Substitutions in a nanobody designed against an archaeal HEPN domain-containing protein

Target sequence: MDIEECYSKGFIRKTSIDKELMKSLVKMSESKIIAINSAKIDEITISAYVSMAYDALREILEAICIGKGYKVTSHQCIGELLKTITLNFEYVEFDRMRYIRNGINYYGKEIDLEQGKELLQKILALRVKIKERELKN

Starting nanobody sequence: QVQLVEYGGGSVQAGGYLRLSCVASGSNVIIDEGGWYRQAPGKERELVASIDNSGNTYYADSVKGRFTISRDNAKNTVYLQMNSLKPEDTAVYYCAAVIGGEYFAIYWGQGTQVTVSS

The starting site centers on target residues T84 to N88, where a helix runs into a loop. Nanobody E33, S50, V98 and I106 surround target L87. Nearby, nanobody D32 forms a salt bridge with target K68, and nanobody Y103 and F104 lie against target K14, K68 and Y70.

Numbering is sequential along each chain, with no antibody scheme applied. All structures and effects on binding are computed, not measured. Substitutions are always in the nanobody, and each variant is made from and compared with the best design so far, the incumbent.

The predicted effect of Y to F at position 103 with F to A at position 104 is weaker binding. In the incumbent, these CDR3 rings cover target K14, Y70 and K68. The variant cannot be placed reliably. Losing the large ring at 104 is a plausible cause, but neither substitution is tested alone.

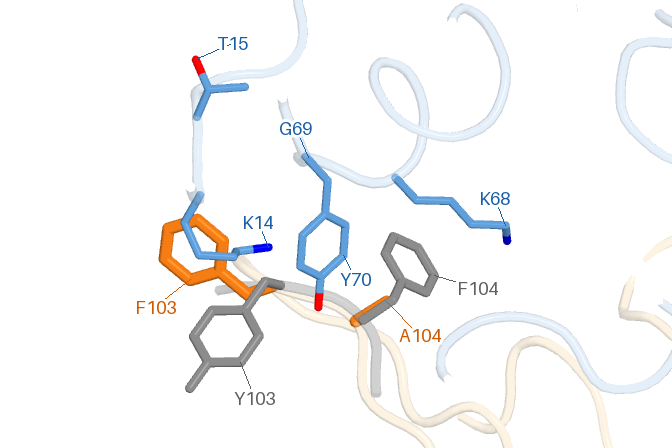
Y103F and F104A overlaid on the earlier pose near target K14, K68 and Y70, with old side chains gray, new ones orange and target residues blue. Here and below, any dashes link polar atoms that lie close in one sampled model; the text follows the consensus of the predictions, so the two can differ.

D to N at position 52 gives a better predicted binder, which becomes the incumbent. In CDR2, D52 grazes target R133, while N52 grazes both R133 and E134. Removing a negative charge near E134 may help. Elsewhere, nanobody E33 gains a salt bridge to target K68 and Y103 reaches target Y7, while hydrogen bonds to the target backbone at T84 and L87 and some packing on N88 are lost.

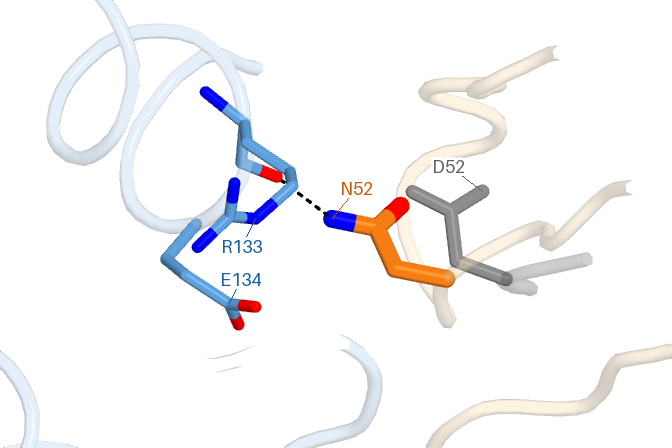
D52N beside target R133 and E134.

For G to K at position 35, the prediction is a large loss of affinity. This CDR1 glycine lightly touches target L87, and the lysine variant has no dependable pose. A long, charged side chain probably fits poorly beside the leucine.

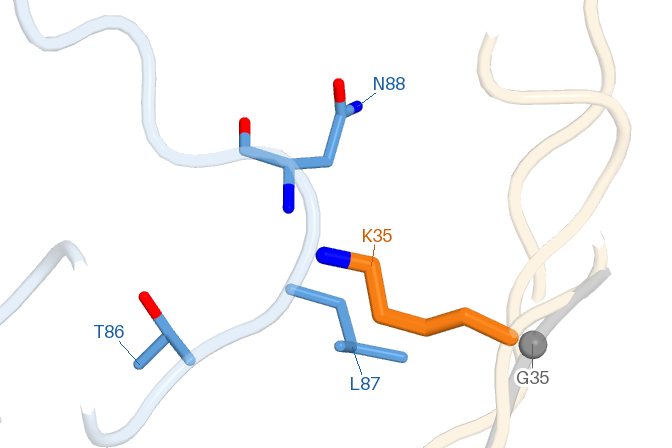
G35K overlaid on the earlier pose near target T86, L87 and N88.

With D to R at position 32 and I to W at position 106, computed binding is greatly weakened. D32 pairs with target K68, and I106 rests on target T84 and L87. No convincing complex emerges. Charge repulsion at 32 or crowding at 106 could be responsible.

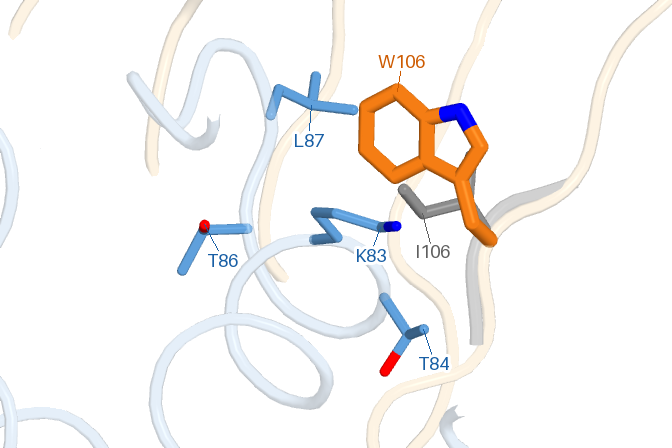
I106W overlaid on the earlier pose near target T84 and L87.

Modeling suggests that the nanobody loses affinity upon A to Y at position 105. Both side chains only brush target T84, so the ring adds no useful packing. The contacts do not explain the decline.

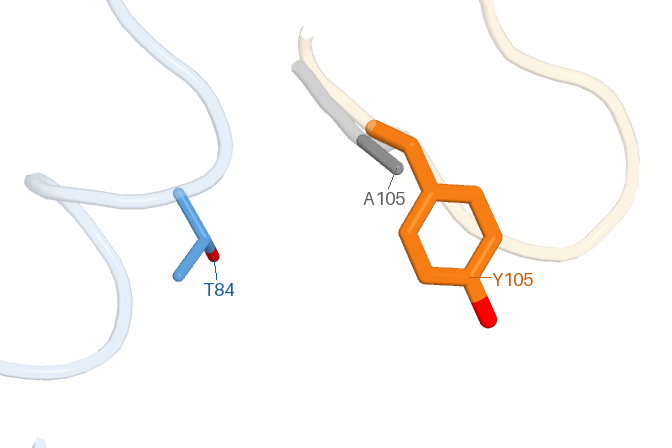
A105Y beside target T84.

A to M at position 105 with I to A at position 106 is flagged for a predicted affinity loss. The variant's pose is uncertain. Alanine would cover less of target T84 and L87 than I106 does, but the methionine may also contribute, since tyrosine at 105 is unfavorable too.

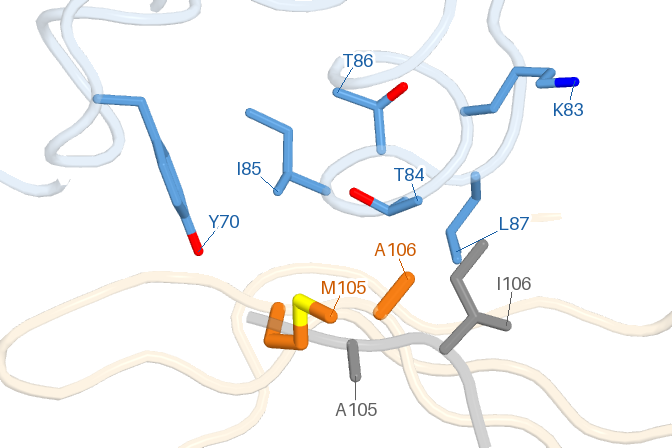
A105M and I106A near target T84, I85 and L87.

The expected effect of G to R at position 34 is much weaker binding. Like its neighbor G35, G34 makes only glancing contact with target L87, and the variant again lacks a reliable pose. Arginine may crowd this region or disturb a backbone shape that depends on glycine.

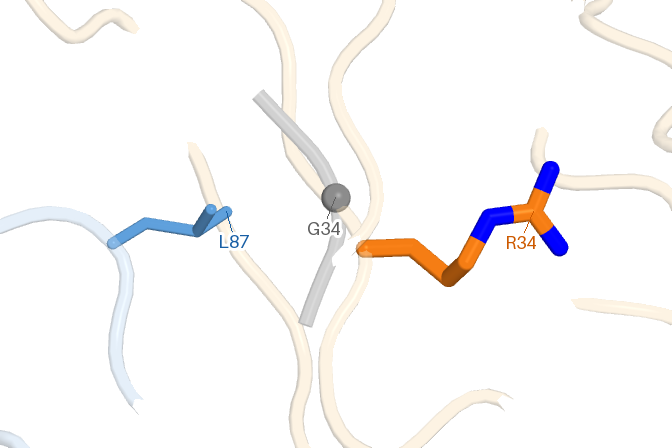
G34R near target L87.

E to Y at position 33 gives a far worse predicted binder. E33 forms a salt bridge with target K68, lies against T86 and L87, and hydrogen bonds to the L87 backbone, although it also sits near the like charge of E134. The tyrosine variant cannot be positioned with confidence, perhaps because the ring is too bulky for this spot.

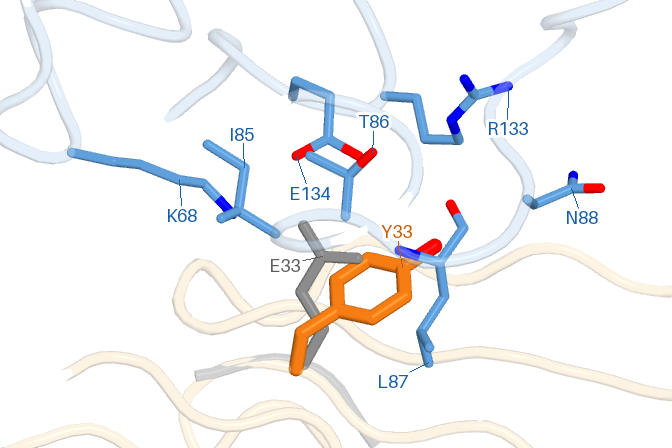
E33Y overlaid on the earlier pose near target K68, L87 and E134.

For D to Y at position 32, the prediction is a loss of affinity. The salt bridge to target K68 gives way to faint contacts with K68 and E134, and the pose shifts. New contacts form with target K68, G69 and L87, but nanobody E33 also loses its bridge to K68, and packing on target Y7 and I85 is lost. The gains apparently fail to compensate.

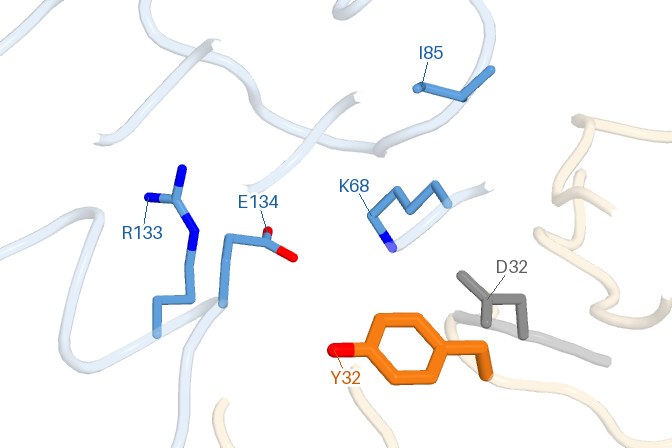
D32Y near target K68 and E134.

With S to Y at position 54, computed binding improves, and the variant becomes the incumbent. The CDR2 serine hardly reaches target K136 and N137, whereas tyrosine settles against L135 and K136. Its ring probably benefits from the nonpolar surface of the leucine and the lysine's hydrocarbon chain.

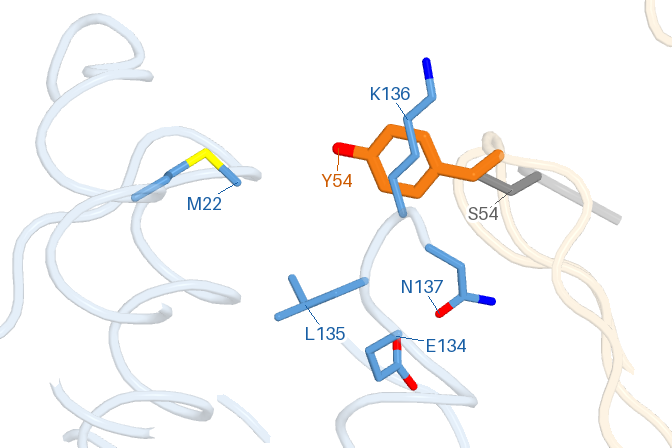
S54Y beside target L135, K136 and N137.

Modeling suggests that the nanobody roughly retains its affinity upon E to N at position 33, and the incumbent stays. Asparagine gives up the salt bridge to target K68, the T86 contact and the hydrogen bond to L87, but still lies against L87. It also replaces the like-charge approach to target E134 with a hydrogen bond, which may offset those losses.

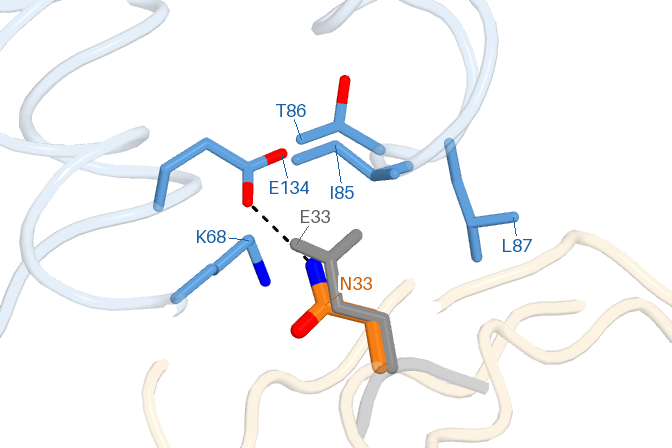
E33N among target K68, L87 and E134.

Y to N at position 58 with I to V at position 99 is flagged for a predicted affinity gain, and both are carried forward. Y58 in CDR2 only skims target R133. Neither N58 nor either residue at CDR3 position 99 holds a steady target contact here, so the contacts leave the gain unexplained.

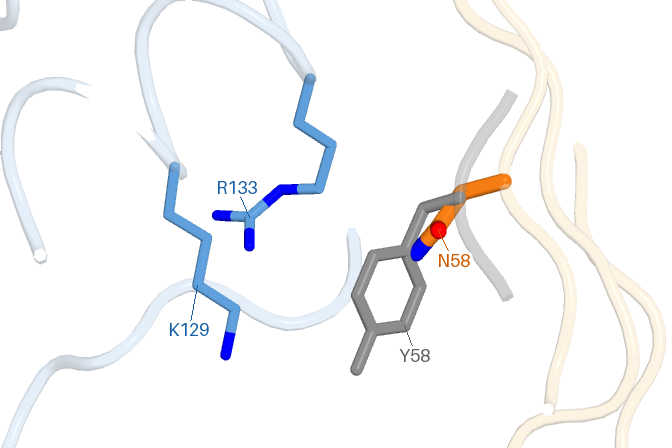
Y58N near target K129 and R133.

The predicted effect of G to A at position 100 with Y to R at position 103 is stronger binding, and both enter the incumbent. Y103 lies on target Y7, K14 and Y70, while R103 keeps Y7 and forms a salt bridge with target E4. Nanobody F104 gains packing on Y70, and nanobody E102 loses a backbone hydrogen bond to K14. The new charge pair is a plausible explanation, although A100, with no lasting target contact, might help by stiffening CDR3.

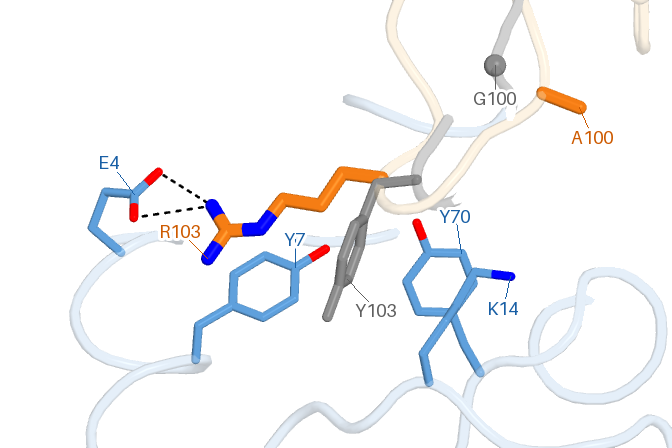
G100A and Y103R near target E4, Y7, K14 and Y70.

D to K at position 32 gives a worse predicted binder. The salt bridge to target K68 is reduced to a slight touch between two positive side chains. As with tyrosine here, loss of the charge pairing is a likely cause.

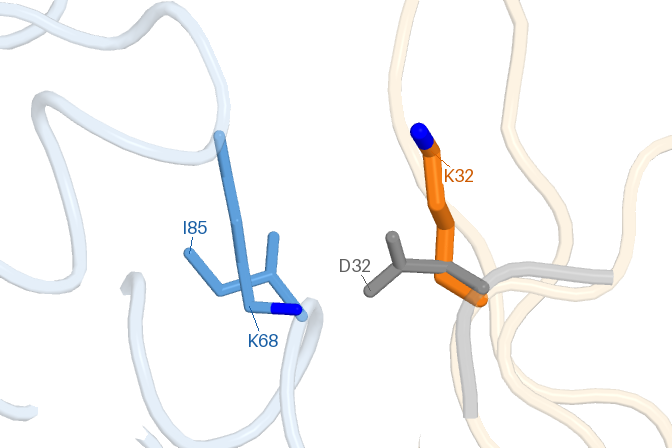
D32K near target K68 and I85.

For D to Y at position 32 with R to Q at position 103, the prediction is a large loss of affinity. Y32 rests on target K68 without a salt bridge, and Q103 loses the bridge to target E4 and only grazes Y7, K14 and Y70. Nanobody E33 also lets go of target K68 and T86, and N52 loses a hydrogen bond to the target E134 backbone. Y32 by itself is unfavorable in an earlier background, so the decline cannot be assigned to Q103 alone.

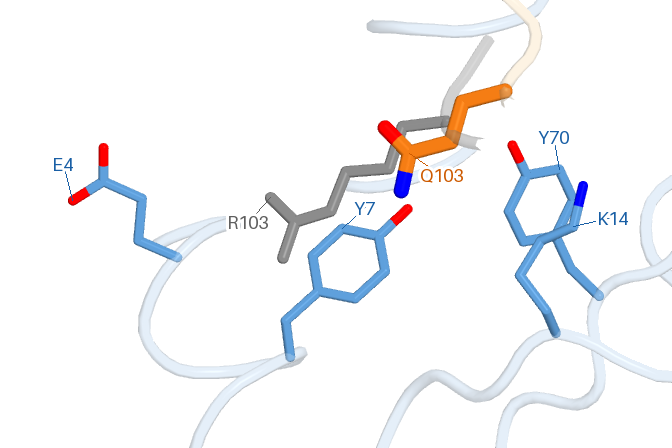
R103Q near target E4, Y7, K14 and Y70.

With N to D at position 52, restoring the starting residue, computed binding is greatly weakened. In this incumbent, N52 hydrogen bonds to the backbone of target R133 and E134, whereas aspartate keeps no steady contact. Nanobody N56 gains packing on target K136, but E33 loses target K68 and T86, and Y54 loses L135. Unlike aspartate, the asparagine side chain can donate hydrogen bonds, which may explain why both comparisons at this position favor it.

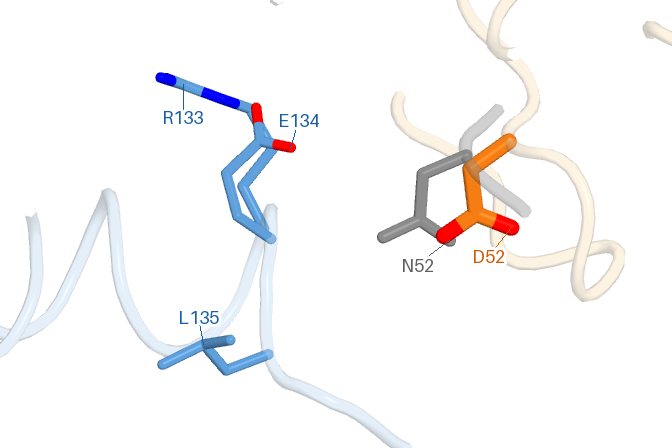
N52D near target R133, E134 and L135.

The best design carries N52, Y54, N58, V99, A100 and R103. It is predicted to bind far better than the starting nanobody, with a confidently modeled interface.

Final nanobody sequence: QVQLVEYGGGSVQAGGYLRLSCVASGSNVIIDEGGWYRQAPGKERELVASINNYGNTNYADSVKGRFTISRDNAKNTVYLQMNSLKPEDTAVYYCAAVVAGERFAIYWGQGTQVTVSS

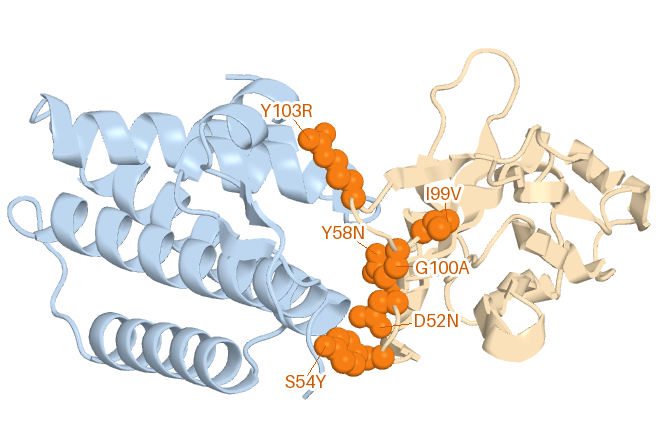
The final complex, with the target pale blue, the nanobody pale orange and side chains that differ from the start as orange spheres.

The predictions favor a binder that covers target T84 to L87 with aliphatic side chains, here V98 and I106, and lays an aromatic ring, F104, across target K14, K68, Y70 and I85. Target K68 is best served by an acid at nanobody position 32, while position 33 accepts glutamate or asparagine. Along target E132 to K136, they favor neutral amides that hydrogen bond to the backbone, as N52 and N56 do, and a tyrosine at 54 against L135 and K136. Arginine at 103 suits target E4 and Y7, though its benefit is never isolated.

The predictions argue against long, positive side chains in place of G34 or G35, a positive residue at 32, aspartate at 52, and tyrosine at 32, 33 or 105. Replacing F104 or I106 also looks risky, although that evidence comes only from paired substitutions.